The target is a peptidase S9 prolyl oligopeptidase catalytic domain-containing protein from a Planctomycetaceae bacterium.

Target sequence: MDWAMNKFKVDTERVYLCGVSGGGHMTMLMSGHHPDRFSAASAWVGISDIASWYRFHTKDGTPTRYAQMILGCFQHPPGHSKAVDADYKDRSPLFHIHRATSLPVDIFAGVNDGHTGSVPVRHSLDPFNRIAKAHGNPQVSEEEIQQLTVDRKLKKPGPTDQGHDADLDREILLRRISGPSRVTIFDGGHESVPAAAINWLSKHRRETRRAESGE

Starting binder sequence: DDLELVEAIDVKLGGEDYDIYTFKSDDLRLIVAYNKDTNVLILFFADNDDDDDDDEISDWIKSMSLLK

This is the structural model for those sequences.
Amino acid sequence: MDWAMNKFKVDTERVYLCGVSGGGHMTMLMSGHHPDRFSAASAWVGISDIASWYRFHTKDGTPTRYAQMILGCFQHPPGHSKAVDADYKDRSPLFHIHRATSLPVDIFAGVNDGHTGSVPVRHSLDPFNRIAKAHGNPQVSEEEIQQLTVDRKLKKPGPTDQGHDADLDREILLRRISGPSRVTIFDGGHESVPAAAINWLSKHRRETRRAESGE
Amino acid sequence: DDLELVEAIDVKLGGEDYDIYTFKSDDLRLIVAYNKDTNVLILFFADNDDDDDDDEISDWIKSMSLLK
Repeated sequence: MDWAMNKFKVDTERVYLCGVSGGGHMTMLMSGHHPDRFSAASAWVGISDIASWYRFHTKDGTPTRYAQMILGCFQHPPGHSKAVDADYKDRSPLFHIHRATSLPVDIFAGVNDGHTGSVPVRHSLDPFNRIAKAHGNPQVSEEEIQQLTVDRKLKKPGPTDQGHDADLDREILLRRISGPSRVTIFDGGHESVPAAAINWLSKHRRETRRAESGE
Repeated sequence: DDLELVEAIDVKLGGEDYDIYTFKSDDLRLIVAYNKDTNVLILFFADNDDDDDDDEISDWIKSMSLLK
């Protein structure tokens, strides 16, 4: 990022971050590590806890394709040592995204992800809950996470947990808002909707989440 | 970071001039899109593992023009 800021005449109030899957992971990670550098972030089907994702892709102690990729990056599985576990946490958004209290972060996941796709929906719900906790706002309950994971719908959806989203062109199965940030579980799989992401991002400027600073 | 610049192009999207830079590592692709008309900067992260990712990245780049 500093490379781009030095090379171009960037409007520092209009620097946007987005990504899908592994890019969704990086989007949430950057939002937690550098929440003051961006105007808004849009994360799609991302991974929030690498150790949890490793275990999801490990069958009876045998890592499958994605768990093998994690081993290539970290050299060791989670649990190998305190130093390895610290590295997993350092690179996992879940332990850093609580810092993004003022940054608008829009988090999306398809309800079928984790079944037909590679990333369970809790990887998008858990980081939202960390942001909501830092705000002192209501969280998505563990019961609701399990309902979406197992049953792929809520037993008692609220007013925002239903309806058709025109930008996504999809049905909503859960949508919760905490301050400037939002999580949406939609009727879909491991996928993204670029137009919805860009349209939402366009509504935000870096200093709009609080008092005007002239930036 | 192990990201290496692999492509730099000037392109017109939605009538606006963009400089688009593609960086790659073993696992990740970073698209840095700069709109020369509005000075907006977009950083897009994607997986770097197969041809399906290329189609997704193309769709995202095309959609960037929606961000005036």

All structures and binding effects described here are computed, not measured.

## Trial 1: D1S

D1S replaces the binder's first residue, a loop aspartate with no steady target contact. The predicted effect on binding is strongly positive, and this design becomes the reference. S1 makes no steady contact either, so the contacts do not explain the gain.

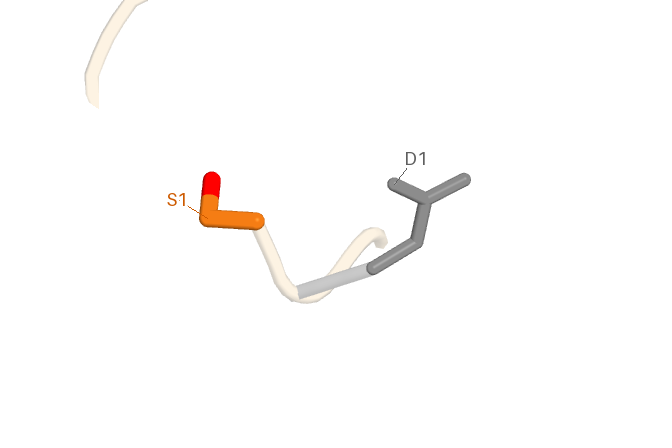
Close-up of D1S, with the old side chain gray, the new one orange, and no target residue (blue in other close-ups) near enough to draw. Dashes in these pictures mark polar contacts in a single prediction; the description keeps to bonds found in a majority of the models.

## Trial 2: Y21W + D47Y

On the binder's second strand, Y21 packs against target W3, K7 and F8. On the fourth, D47 hydrogen-bonds to target S21 and the G22 backbone. Following Y21W + D47Y, the complex shows impaired predicted binding, and the reference stands. W21 loses K7, while Y47 merely rests against G22. The lost hydrogen bonds are a plausible cause, though neither mutation is isolated.

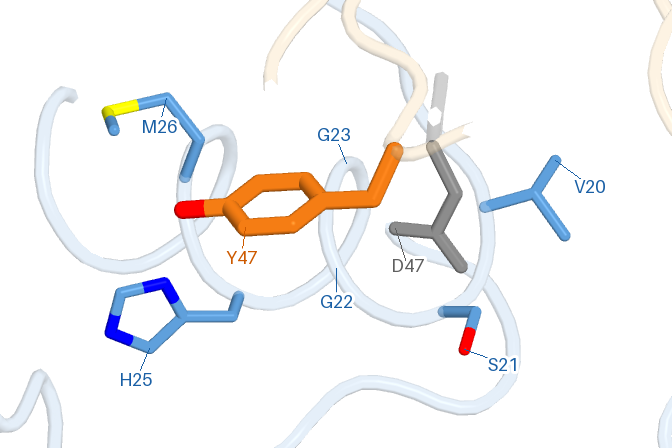
D47Y beside target S21, G22 and M26.

## Trial 3: V40T + S63V

Binder V40, on the fourth strand, lies against target R14 and Y16, and helical S63 meets target P194. V40T + S63V counts as a predicted setback and is dropped. T40 adds a hydrogen bond to R14 and V63 reaches I198, but binder D19, N39 and I42 lose packing against the target, which may outweigh those additions.

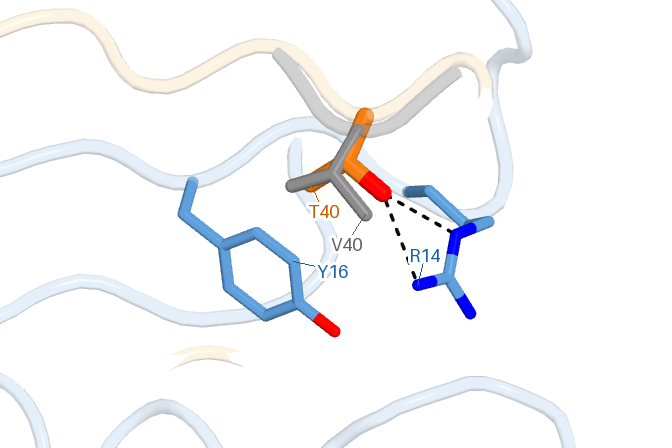
V40T with target R14 and Y16.

## Trial 4: L43M + E56I

Binder L43 pairs its backbone with target Y16 and C18. Helical E56 contacts target V20 and hydrogen-bonds to S192. The computed effect of L43M + E56I is favorable, making this the new reference. M43 keeps the strand pairing, while I56 only grazes S192. Flexible methionine may fit better, or removing a charge beside nonpolar V20 may help, but no added contact explains the result.

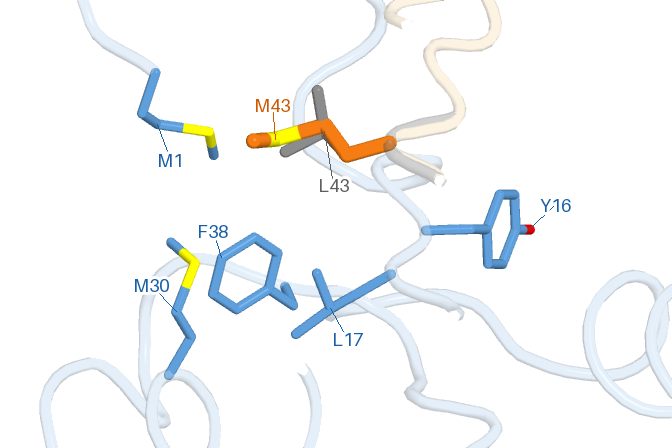
L43M among target M1, Y16, L17, M30 and F38.

## Trial 5: Y34F + M43L

Binder Y34, on the third strand, packs against target F8, K9 and V10 and hydrogen-bonds to the K9 backbone. M43 pairs with target Y16 and C18. Modeling suggests that, upon Y34F + M43L, the binder loses affinity, so both are discarded. F34 lacks the hydrogen-bonding hydroxyl, L43 keeps the pairing, and binder F45 loses target M30. This is consistent with a preference for M43, although Y34F could also contribute.

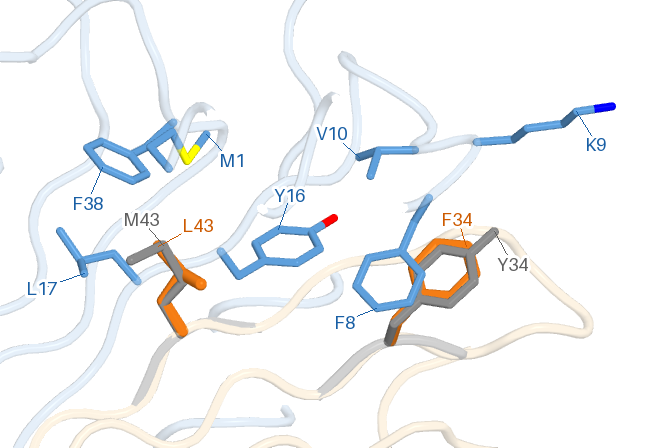
M43L and Y34F with target F8, K9, V10, Y16 and L17.

## Trial 6: N39G

Binder N39, at the start of the fourth strand, contacts target K9, V10 and D11 and forms a backbone hydrogen bond with D11. The predicted effect of N39G is neutral, and N39 stays. Glycine loses the packing but keeps the backbone bond, suggesting that the side chain contributes little.

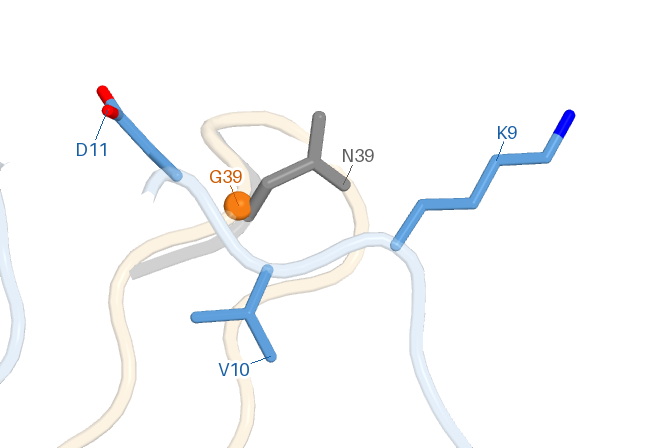
N39G near target K9, V10 and D11.

## Trial 7: D47Q + D59Y

Binder D47 hydrogen-bonds to target S21 and G22, while helical D59 grazes target P194. Following D47Q + D59Y, modeled binding is impaired, and the reference is unchanged. Q47 keeps only the S21 bond. The design falls behind even though Y59 packs against P194 and binder D49 gains a salt bridge to target R65. Glutamine may be too long to engage both partners, though Y59 could share responsibility.

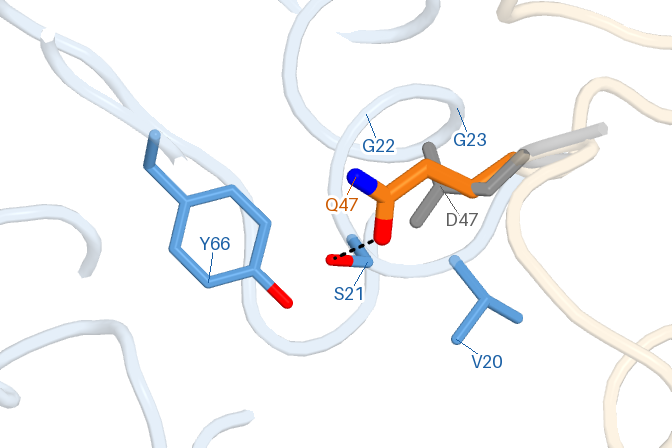
D47Q beside target S21, G22 and Y66.

## Trial 8: Y21L + D59V

Binder Y21 covers target W3, K7 and F8, and D59 sits at the edge of target P194. Y21L + D59V rates as neutral for predicted binding and is not kept. L21 retains W3 and F8, and V59 packs against P194. Unless the effects cancel, a nonaromatic hydrophobic residue suffices at 21, and extra P194 contact adds little.

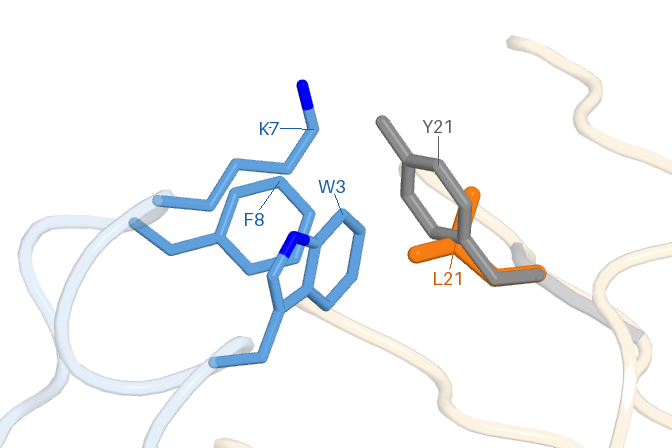
Y21L against target W3, K7 and F8.

## Trial 9: D47N

D47N alters only the binder residue that bonds to target S21 and the G22 backbone. Its computed effect on binding is essentially null, and D47 is retained. Asparagine, similar in size but uncharged, preserves both hydrogen bonds, so geometry appears to matter more than charge here.

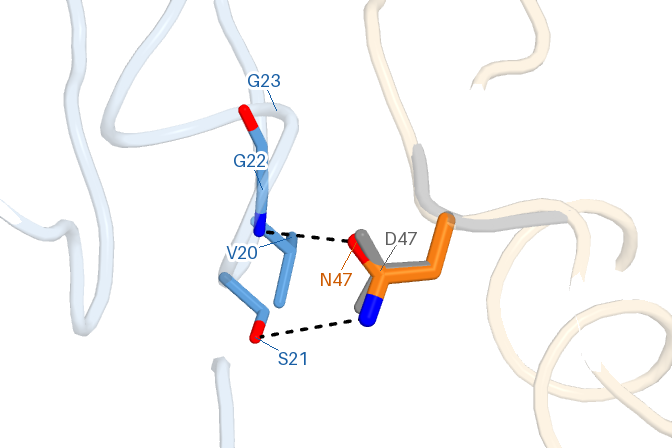
D47N with target V20, S21, G22 and G23.

## Trial 10: D19L + D27V

Binder D19, on the second strand, contacts target F8, and loop residue D27 brushes target C73. Modeling suggests that, upon D19L + D27V, the binder retains about the same affinity, and neither mutation is adopted. L19 still meets F8, V27 has no steady contact, and binder Y34 loses its bond to target K9. Greater hydrophobicity at these peripheral positions brings no evident benefit.

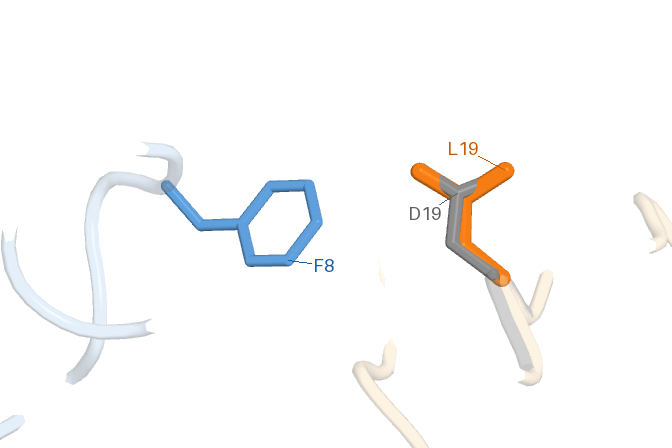
D19L next to target F8.

## Trial 11: Y21Q + F23G

Binder Y21 and F23 both pack against target W3, with Y21 also reaching K7 and F8. The predicted effect of Y21Q + F23G is negative, so the reference holds. Q21 keeps only W3, and G23 has no steady contact. Removing both rings probably uncovers this aromatic face of the target helix, and glycine may also destabilize the binder strand.

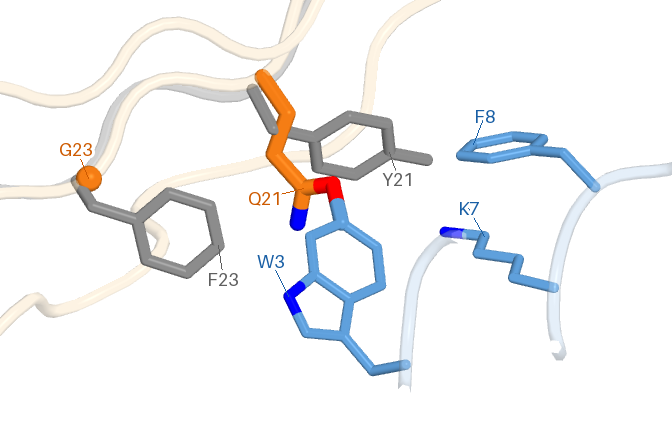
Y21Q and F23G facing target W3, K7 and F8.

## Trial 12: L41M + A46P

Binder L41 packs against target A4, V10 and V15 and pairs its backbone with R14 and Y16. On the same strand, A46 lightly touches target V20 and G23. Following L41M + A46P, the complex shows little change in predicted binding, and both are set aside. M41 loses V15 but keeps the pairing, and P46 makes the same light contacts as alanine. The preserved pairing may explain the tolerance.

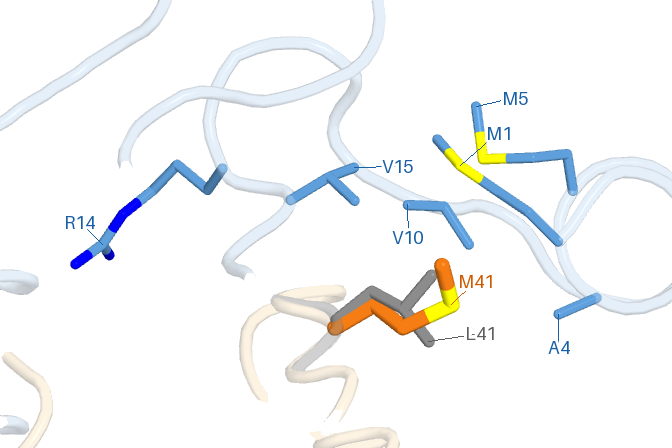
L41M among target A4, V10, R14 and V15.

## Trial 13: D47L

D47L substitutes leucine for the binder aspartate that hydrogen-bonds to target S21 and G22. It ranks as a large loss for predicted binding and is rejected. L47 packs against G22 but cannot form either side-chain bond. Together with the neutral D47N, this single mutation argues that the target loop needs a polar partner.

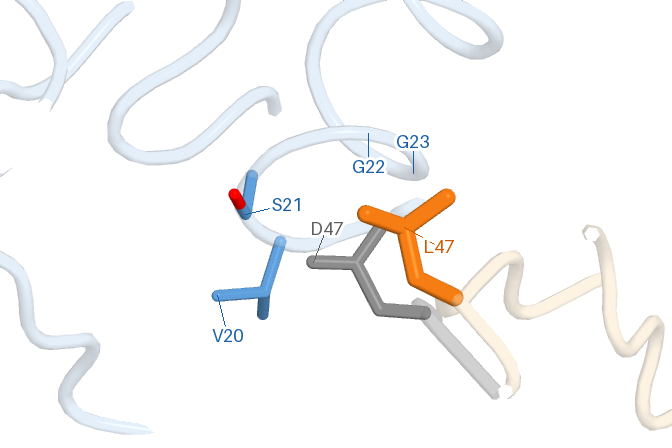
D47L beside target V20, S21, G22 and G23.

## Trial 14: Y34I + L41W

Binder Y34 contacts target F8, K9 and V10, and L41 lies against target A4, V10 and V15. The computed effect of Y34I + L41W is favorable, and the pair enters the reference. I34 makes no steady target contact, while W41 keeps V15 and the backbone bonds to R14 and Y16. The smaller isoleucine may make room for tryptophan, but contacts are lost overall and do not account for the gain.

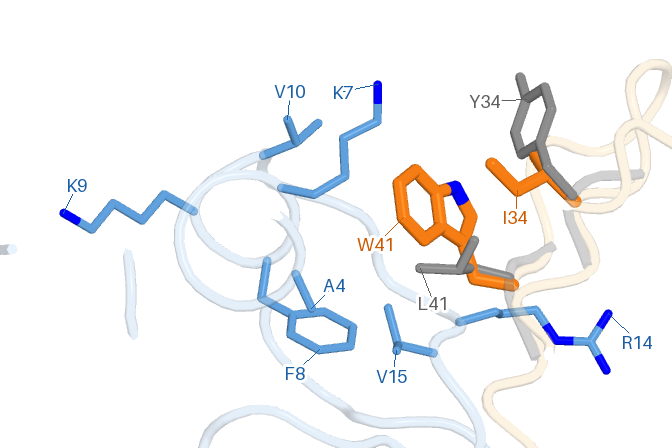
L41W and Y34I with target A4, F8, V10, R14 and V15.

## Trial 15: E7D + D59S

Binder E7, on the first strand, has no steady target contact, and D59 just reaches target P194. Modeling suggests that affinity is essentially retained upon E7D + D59S, and the reference stays. D7 remains out of contact and S59 still grazes P194, consistent with minor roles for both.

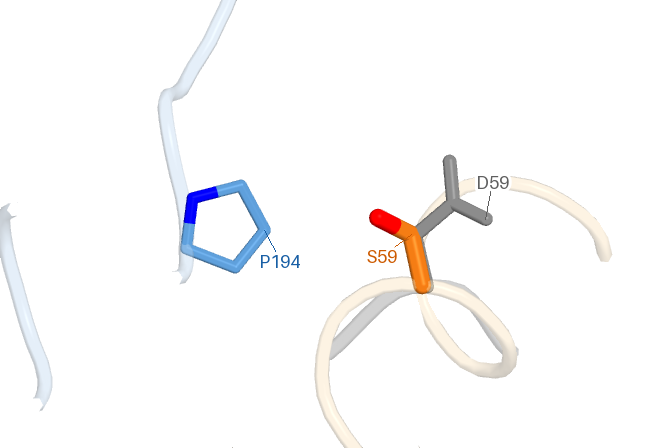
D59S near target P194.

## Trial 16: D27L + L67A

Binder D27 brushes target C73, while L67, just past the binder's helix, packs against target Y16, I198 and S202. The predicted effect of D27L + L67A is neutral, and neither is carried forward. L27 skims M69 and C73, and A67 keeps only faint contact with I198 and S202. The leucine at 67 may be dispensable, or new packing of binder I42 against target Y16 may compensate.

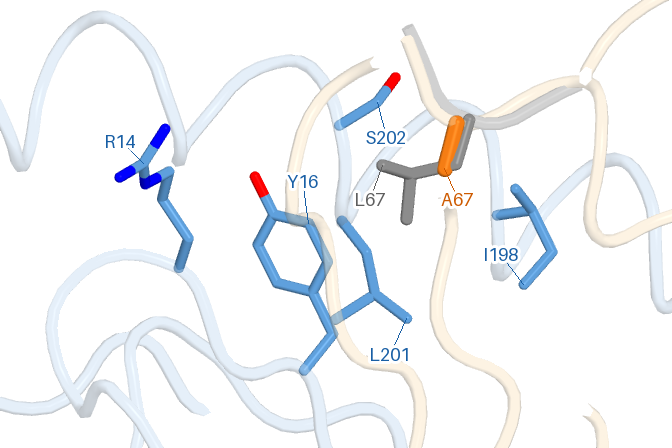
L67A with target Y16, I198, L201 and S202.

## Trial 17: L30V + F44H

Binder L30, on the third strand, grazes target A4, and F44 packs across target C18, G19 and V20. Following L30V + F44H, the complex shows weaker predicted binding, and the pair is dropped. V30 grazes M1 instead, and H44 retains only C18. Binder F45 and D47 also lose hydrogen bonds to target V20 and S21, respectively. The smaller, more polar histidine probably suits this nonpolar surface poorly, although it is not tested alone.

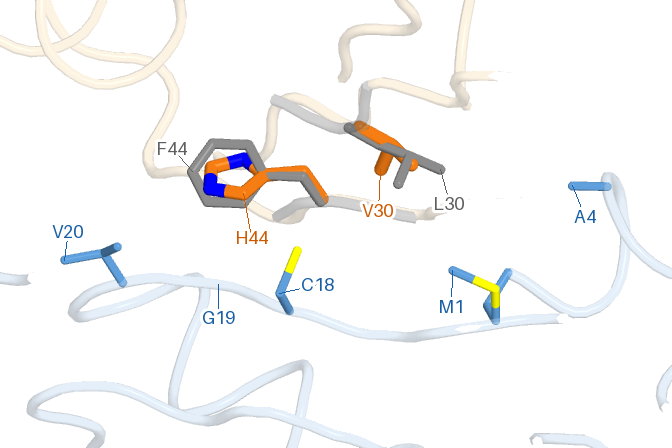
F44H and L30V with target M1, A4, C18, G19 and V20.

## Trial 18: L3F + D27S

Binder loop residue L3 has no steady target contact, and D27 lightly touches target C73. L3F + D27S counts as neutral for predicted binding and is not adopted. Neither new residue contacts the target steadily, which fits their lack of effect.

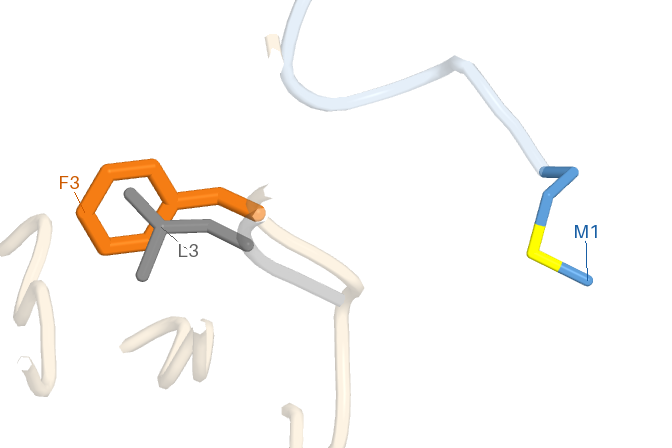
L3F near target M1.

## Final design and target preferences

The best design is the reference from trial 14, carrying D1S + Y34I + L41W + L43M + E56I. It is predicted to bind far better than the start, with a confidently modeled interface.

Final binder sequence: SDLELVEAIDVKLGGEDYDIYTFKSDDLRLIVAINKDTNVWIMFFADNDDDDDDDIISDWIKSMSLLK

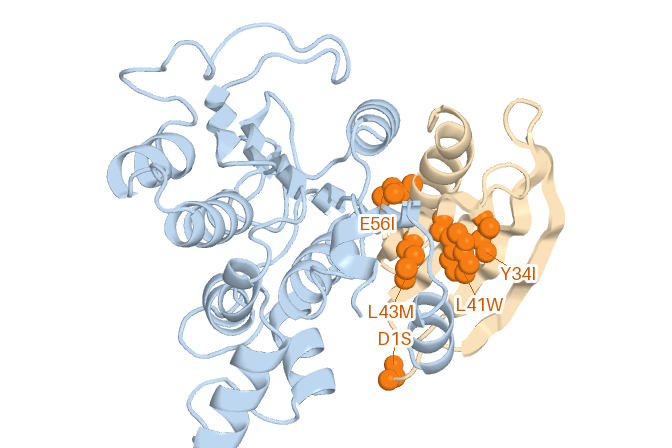
The final complex, with the target pale blue, the binder pale orange and the mutated side chains as orange spheres.

The predictions favor a binder strand that pairs with the target strand from R14 to V20, through the backbones of binder positions 41, 43 and 45. Large hydrophobic side chains line it: W41 (introduced together with I34), M43 (together with I56), F44 against target C18 to V20, and F45 against target L17, M26 and M30. The clearest preference is at binder position 47, where a short polar residue, aspartate or asparagine, bonds to both target S21 and the G22 backbone.

On one flank, nonpolar residues at binder 21 and 23 appear useful for covering target W3. On the other, binder W60 packs against target V20, W44 and P194, although neither it nor F45 is varied. Serine is favored over aspartate at binder position 1, for reasons the contacts do not reveal.

The predictions argue most strongly against leucine at 47. With less certainty, because the mutations come in pairs, they also disfavor tyrosine or glutamine there, histidine at 44, V40T + S63V, and stripping both rings from 21 and 23. Added hydrophobic contact at peripheral positions such as 27 and 59 offers no predicted advantage.